# Mutating a minibinder against a phasin domain

A shallow, largely nonpolar helical surface poses a chemical problem: a binder must cover its greasy side chains while accommodating the polar groups scattered among them. Here that surface belongs to a phasin domain-containing protein from Ectothiorhodospira, and the binder is a 65-residue minibinder that meets it with two helices.

Target sequence: MNDMIELFSKANQTGFDTFRKLSDINQQTFQKLVEQQLDLTTGLVDVSMKHLEQVGKAKGYQELVTLQTDLLRDCSQKMVATYKNGQEILDDARNSMSQLMNDSVKVAEETVKHVSTVVKKAA

Starting binder: DDDDDDDDAKKFLVIVIVLTVIFLLLLLERQDDNNGGGGEETQRRKRERLKKIFEVLDVAVRILN

Folding the sequences together gives this model.
Amino acid sequence: MNDMIELFSKANQTGFDTFRKLSDINQQTFQKLVEQQLDLTTGLVDVSMKHLEQVGKAKGYQELVTLQTDLLRDCSQKMVATYKNGQEILDDARNSMSQLMNDSVKVAEETVKHVSTVVKKAA
Amino acid sequence: DDDDDDDDAKKFLVIVIVLTVIFLLLLLERQDDNNGGGGEETQRRKRERLKKIFEVLDVAVRILN
Repeated sequence: MNDMIELFSKANQTGFDTFRKLSDINQQTFQKLVEQQLDLTTGLVDVSMKHLEQVGKAKGYQELVTLQTDLLRDCSQKMVATYKNGQEILDDARNSMSQLMNDSVKVAEETVKHVSTVVKKAA
Repeated sequence: DDDDDDDDAKKFLVIVIVLTVIFLLLLLERQDDNNGGGGEETQRRKRERLKKIFEVLDVAVRILN
């Protein structure tokens, strides 16, 4: 009876710990994604201000077309970089969740072995 | 004339860029407010944005005049 109560309490603690750690991973992942959005927006401001200075110095329509093309390229490069960083962040979160699930499964397996041993002895 | 058309295109691009920059800066300000600003990094970013607003307006006035 006391062994079963102890095993039940350990299972509850493991579930609570797993839930708390999952919440931490989710919160950290969200914060990292928000930071990527801030970095992108800041980068777009910087590129746009550089482009504005160049437009101010431009002579003729052909130079304006070239500058607009360069702006689109620079913005696209930043968007691709942000997408790649976001994928990396999501991959890291997935790996952390997988490790957490593996750890939780190991604890559950040890609990089952312990209960099985107790039952066998009581027989 | 060709010169007038080029100048109108330049003025149009300047106005669009200025509006875009101001919009992006307002988005960043909203994000800092939502993140519970008050840290040293947050205050540094706010000062940098204020400087960028003045820079954008100064460049725009110079180009449009």

All structures and binding outcomes are computed predictions, untested by experiment. Mutations always refer to the binder, and each variant is built on and compared with the best design so far.

## Asp6Val

Asp6Val improves predicted binding and is kept. In helix 1, Asp6 lies against target Tyr61; valine holds that contact and adds Gly60. An uncharged side chain probably suits the aromatic ring better than a carboxylate, which is costly to strip of water.

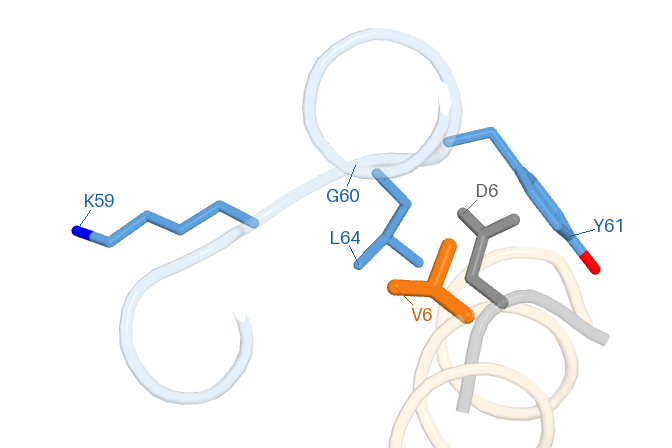
Asp6Val near target Lys59, Gly60, Tyr61 and Leu64, with the old side chain gray, the new one orange and target residues blue. In every panel, a dashed line is a polar contact in that particular model; the discussion ignores those that don't recur across predictions.

## Gln31Leu and Val59Ile

With Gln31Leu and Val59Ile, modelled binding goes up, and both are carried forward. In helix 1, Leu31 adds target Gln37 to the existing contact with Leu38. In helix 2, Ile59 keeps target Leu52 and reaches Glu53. Both plausibly bury more nonpolar surface, but their contributions cannot be separated.

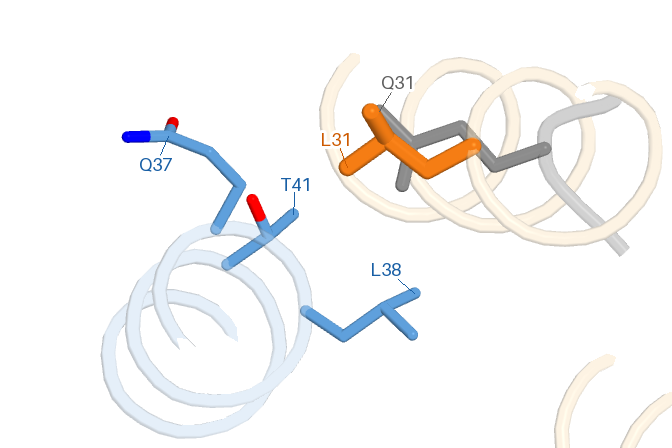
Gln31Leu with target Gln37, Leu38 and Thr41.

## Leu24Ile and Glu55Phe

Leu24Ile with Glu55Phe sharply lowers predicted affinity, and both are dropped. Leu24 in helix 1 sits against target Thr41, Leu44 and Val45, while Glu55 in helix 2 touches target Met49 near the like-charged Glu53. The variant cannot be placed reliably on the target, so its contacts offer no explanation.

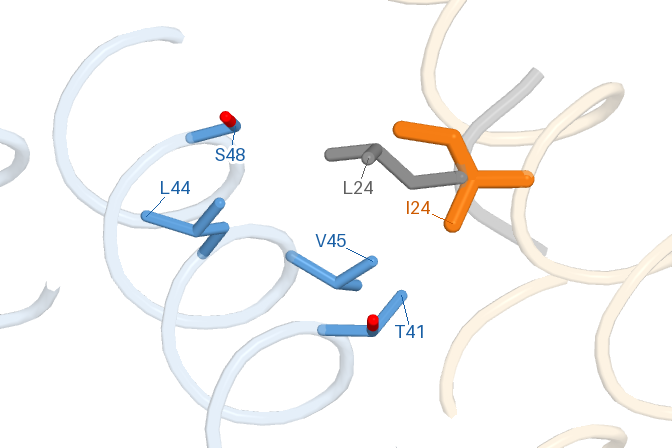
Leu24Ile with target Thr41, Leu44, Val45 and Ser48.

## Arg49Phe

Predicted binding suffers badly with Arg49Phe, which is not kept. Arg49 in helix 2 has no lasting target contact, whereas phenylalanine reaches Thr41 and Val45. This apparent gain does not account for the decline.

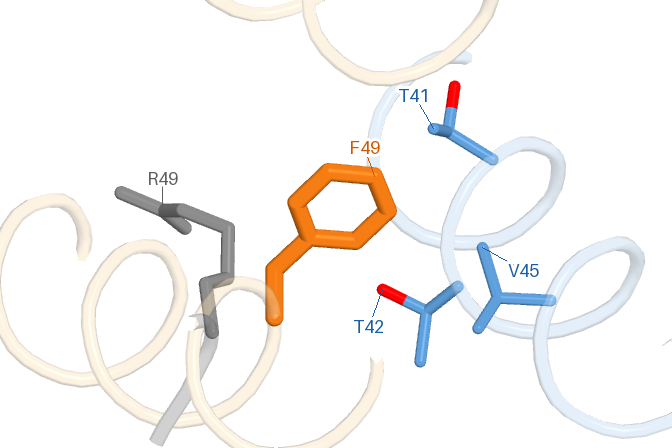
Arg49Phe with target Thr41, Thr42 and Val45.

## Ile17Thr and Asn34Leu

Making Ile17Thr and Asn34Leu in helix 1 sends computed binding up, and the pair is retained. Thr17 keeps target Leu52 and trades His51 for Ser48. Leu34 meets target Val34, where asparagine had no consistent partner. The added hydrophobic contact may help, though neither mutation is tested alone.

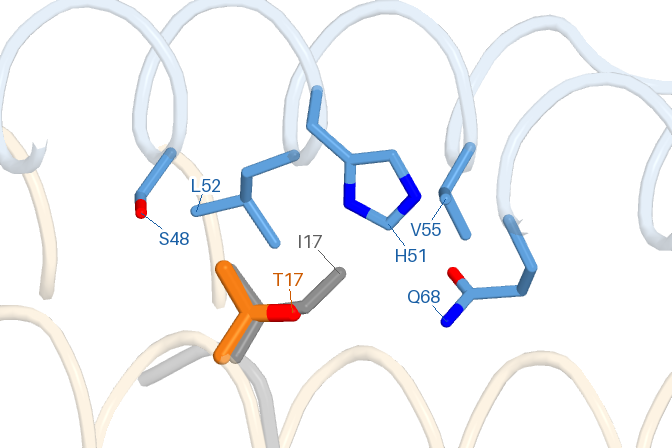
Ile17Thr with target Ser48, His51, Leu52, Val55 and Gln68.

## Lys11Arg, Val14Ala and Arg49Phe

Lys11Arg, Val14Ala and Arg49Phe together lower predicted affinity and are discarded. Positions 11 and 49 make no stable target contact before or after. In helix 1, Val14 rests on target Leu52, which alanine only grazes. That lost packing could matter, but Arg49Phe has already proved unfavorable alone.

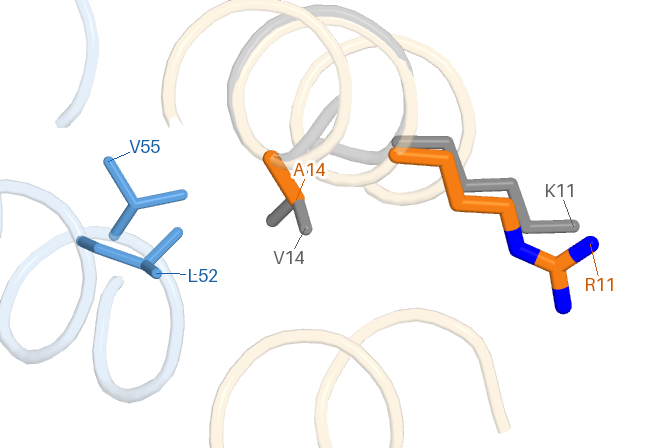
Val14Ala and Lys11Arg, shown with target Leu52 and Val55.

## Asn35Ala

Predicted binding is essentially unaffected by Asn35Ala, so it is not adopted. Asn35 in helix 1 contacts target Val34, while alanine only brushes Val34 and Gln31. The asparagine contact seems to contribute little.

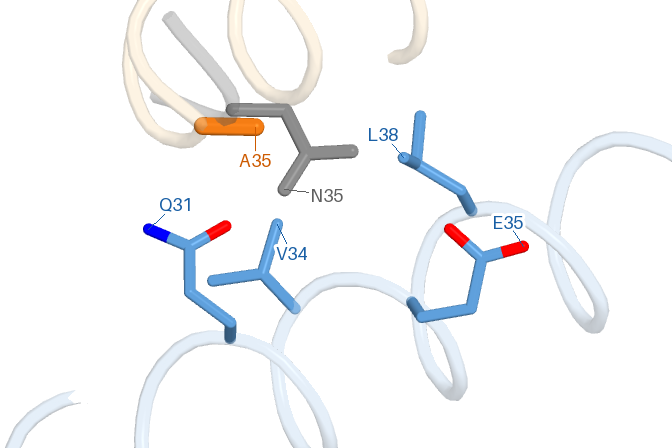
Asn35Ala with target Gln31, Val34, Glu35 and Leu38.

## Leu28Tyr, Asn35Ala and Arg49Phe

With Leu28Tyr, Asn35Ala and Arg49Phe, modelled binding goes up, and all three are kept. Tyr28 in helix 1 preserves leucine's contacts with target Leu38 and Thr41, and Ala35 skims target Val34. Unlike the arginine it replaces, Phe49 covers target Thr41, Thr42 and Val45.

Elsewhere, binder Lys52 gains target Thr42 and Asp46, and binder Ile53 gains Val45. Binder Thr17 and Val21 lose target Ser48, and Val21 also loses Met49. Given its earlier results, Phe49 appears to depend on its surroundings, perhaps on Tyr28 sharing the patch around target Thr41.

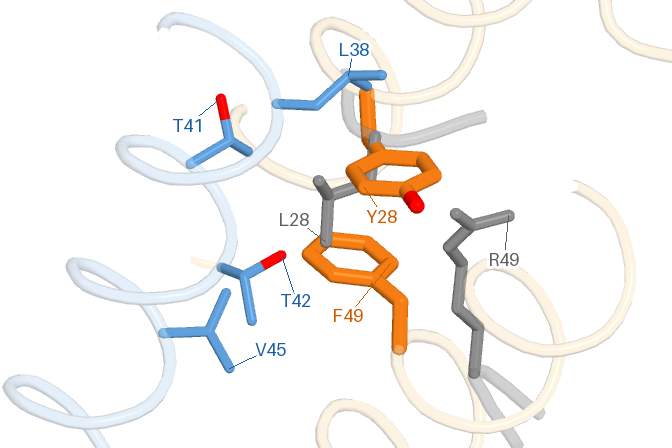
Leu28Tyr and Arg49Phe with target Leu38, Thr41, Thr42 and Val45.

## Ile63Phe

Ile63Phe greatly lowers predicted affinity and is rejected. Both side chains, in helix 2, contact target Leu52 and Gly56, but binder Lys52 loses target Met49. The ring may be too bulky against the backbone at Gly56, displacing the helix.

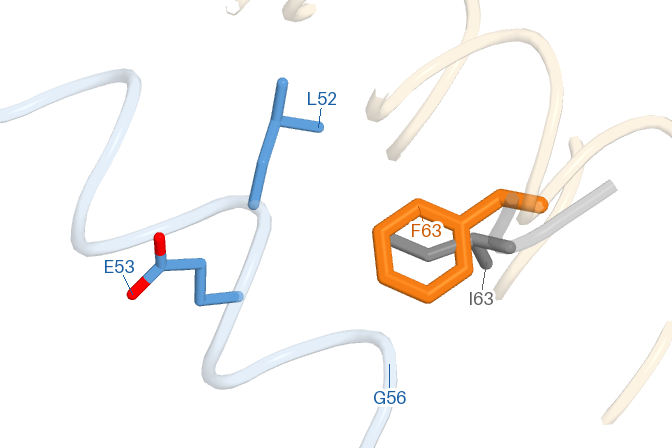
Ile63Phe with target Leu52, Glu53 and Gly56.

## Tyr28Trp and Lys52Ile

Computed binding suffers heavily with Tyr28Trp and Lys52Ile, and neither is kept. Trp28 retains target Leu38 and Thr41. Lys52 in helix 2 touches target Thr42 and Met49 and forms a salt bridge with Asp46; isoleucine only brushes Val45 and Met49. Binder Phe49 and Ile53 also lose target Val45. The missing charge pair is a likely cause, although the larger ring may contribute.

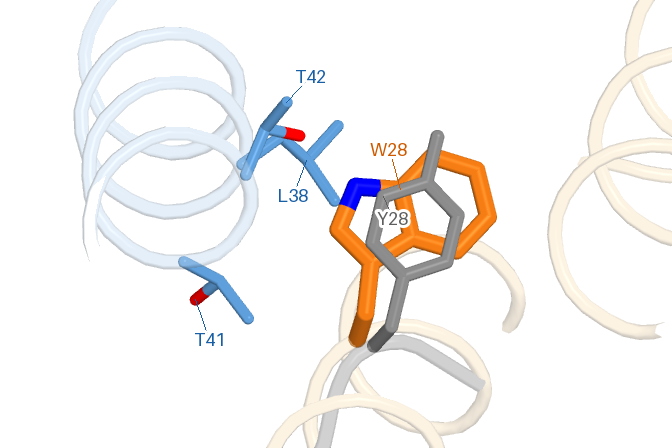
Tyr28Trp with target Leu38, Thr41 and Thr42.

## Leu24Gln and Phe49Trp

With Leu24Gln and Phe49Trp, expected binding goes down steeply, and both are dropped. Gln24 hydrogen-bonds to target Thr41 but gives up leucine's contacts with Leu44 and Val45. Trp49 keeps target Thr42 and Val45 but loses Thr41, and binder Lys52 parts from Thr42 and Asp46. The hydrogen bond apparently cannot offset these losses.

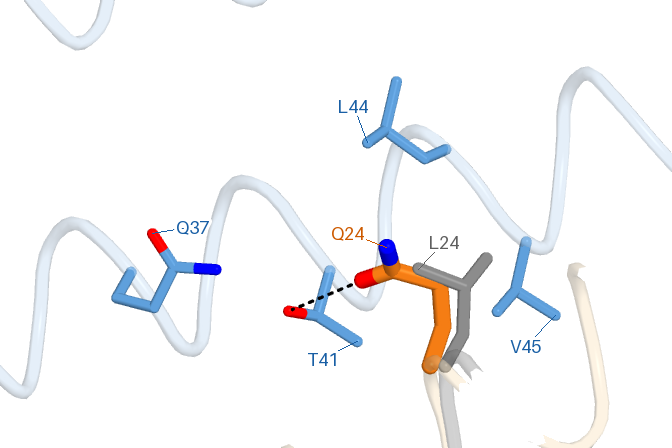
Leu24Gln with target Gln37, Thr41, Leu44 and Val45.

## Leu27Arg

Leu27Arg keeps predicted affinity near baseline and is not adopted. Leu27 in helix 1 scarcely reaches target Thr41, whereas arginine hydrogen-bonds to Thr41 and to the side chain and backbone of Gln37. These bonds may simply replace ones made with water.

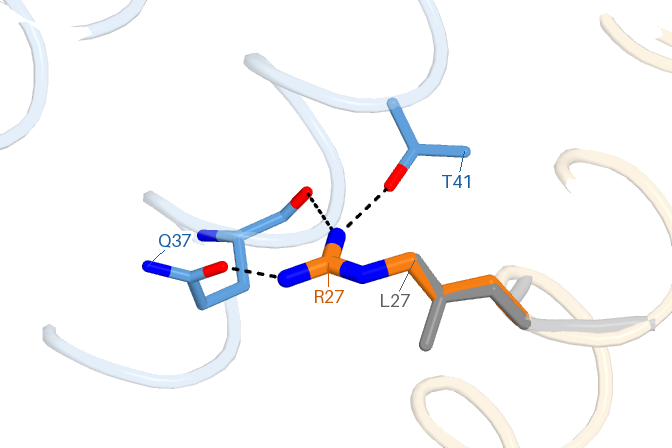
Leu27Arg with target Gln37 and Thr41.

## Leu27Arg, Gln43Arg and Val56Ala

Predicted binding suffers greatly with Leu27Arg, Gln43Arg and Val56Ala, and the set is discarded. Arg27 again bonds to target Gln37 and Thr41, and position 43 in helix 2 stays clear of the target. Like valine, Ala56 in that helix touches target Met49, but binder Ile59 loses it. Since Leu27Arg alone is neutral, thinner packing around Met49 is a plausible cause.

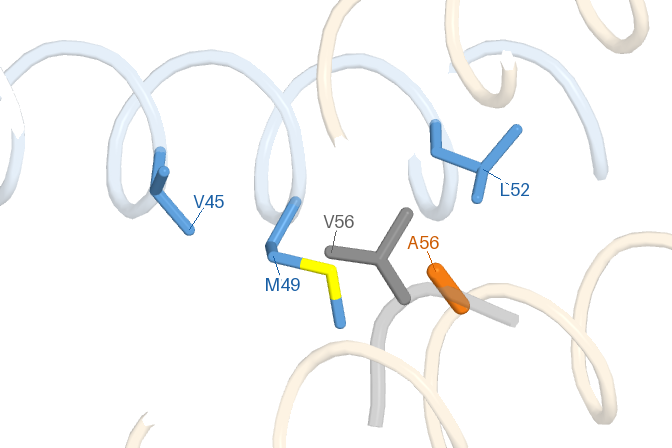
Val56Ala with target Val45, Met49 and Leu52.

## Asp32Asn and Val56Ala

With Asp32Asn and Val56Ala, modelled binding falls sharply, and neither is retained. Position 32 in helix 1 grazes target Leu38 either way. Ala56 still meets target Met49, but binder Ile59 again loses it, and binder Lys52 loses target Asp46. Two large declines sharing Val56Ala suggest that valine's bulk matters, although the mutation is never isolated.

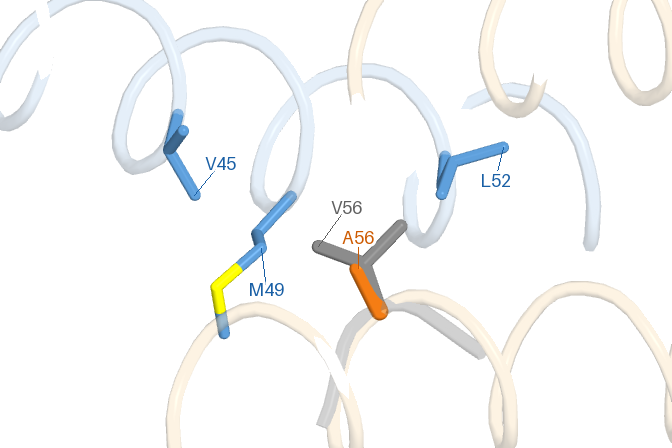
Val56Ala with target Val45, Met49 and Leu52.

## Leu24Phe and Arg45Glu

Leu24Phe with Arg45Glu lowers predicted affinity, and the pair is dropped. Phe24 keeps leucine's contacts with target Thr41, Leu44 and Val45. Arg45 in helix 2 lightly touches target Glu35, and glutamate does not. Either the charge reversal near an acidic residue or a poorer fit of the ring could be responsible.

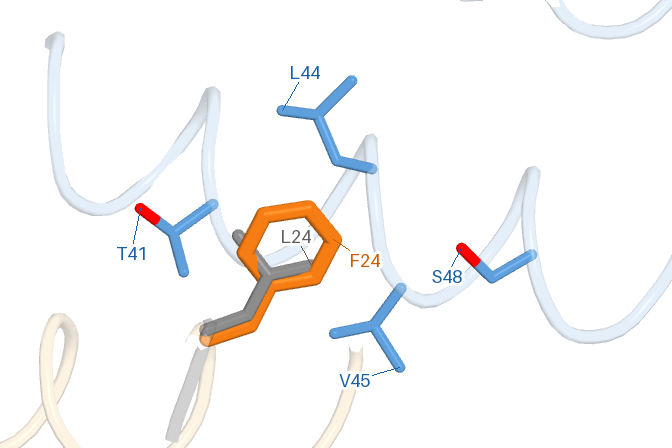
Leu24Phe with target Thr41, Leu44, Val45 and Ser48.

## Ile53Val and Ile59Phe

Computed binding is about unchanged by Ile53Val and Ile59Phe, which are not adopted. In helix 2, Val53 keeps target Val45, and Phe59 keeps Met49, Leu52 and Glu53. Binder Lys52 and Glu55 lose target Met49, and binder Ile63 loses Gly56, while binder Ala9 gains Tyr61. The positions seem tolerant of this combined change in size.

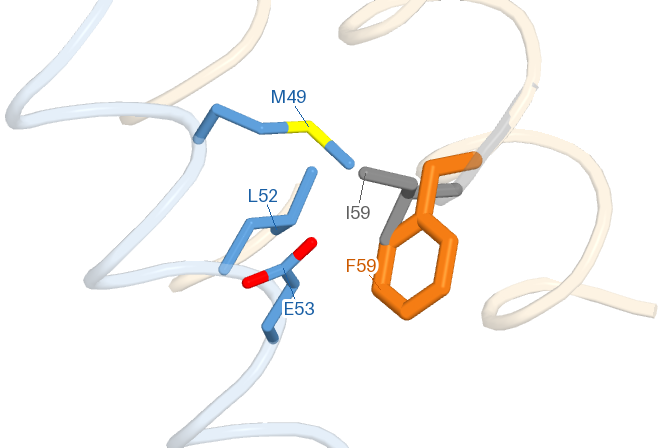
Ile59Phe with target Met49, Leu52 and Glu53.

## What the target wants from a binder

The best design carries Asp6Val, Ile17Thr, Leu28Tyr, Gln31Leu, Asn34Leu, Asn35Ala, Arg49Phe and Val59Ile. It is predicted to bind far better than the starting design, with a confidently modelled interface.

Final binder: DDDDDVDDAKKFLVIVTVLTVIFLLLLYERLDDLAGGGGEETQRRKREFLKKIFEVLDIAVRILN

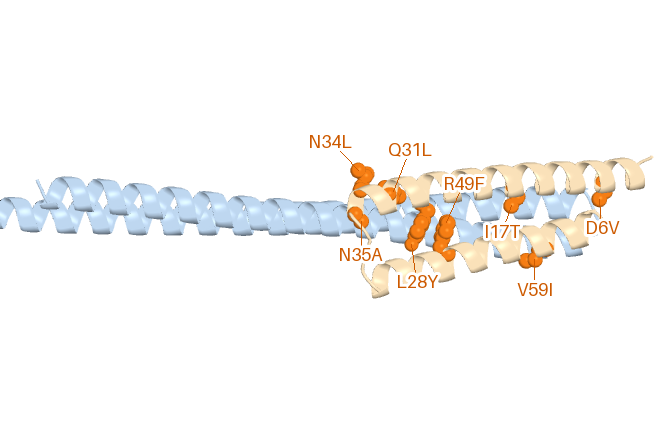
The final complex, with the target pale blue, the binder pale orange and side chains that differ from the start as orange spheres.

The predictions favor nonpolar coverage along the site. On helix 1, binder Val6 meets target Tyr61, Val14 and Thr17 meet Leu52, and Leu31 and Leu34 cover Leu38 and Val34, respectively. Binder Lys10, never varied, hydrogen-bonds to the target backbone at Gly56 and Ala58. Around target Thr41 and Val45, the favored arrangement is binder Leu24 with Tyr28 and Phe49, the last appearing in an improved design only alongside Tyr28 and Ala35.

On helix 2, the models favor lysine at position 52 opposite target Asp46, and branched nonpolar side chains at 56, 59 and 63 over target Met49 and Leu52, with a ring apparently tolerated at 59. They disfavor phenylalanine at 63. Less certainly, because these mutations come in combinations, they argue against replacing Leu24 or Lys52, shrinking Val14 or Val56 to alanine, and placing tryptophan at 28 or 49. Extra hydrogen bonds from position 27 bring no predicted gain.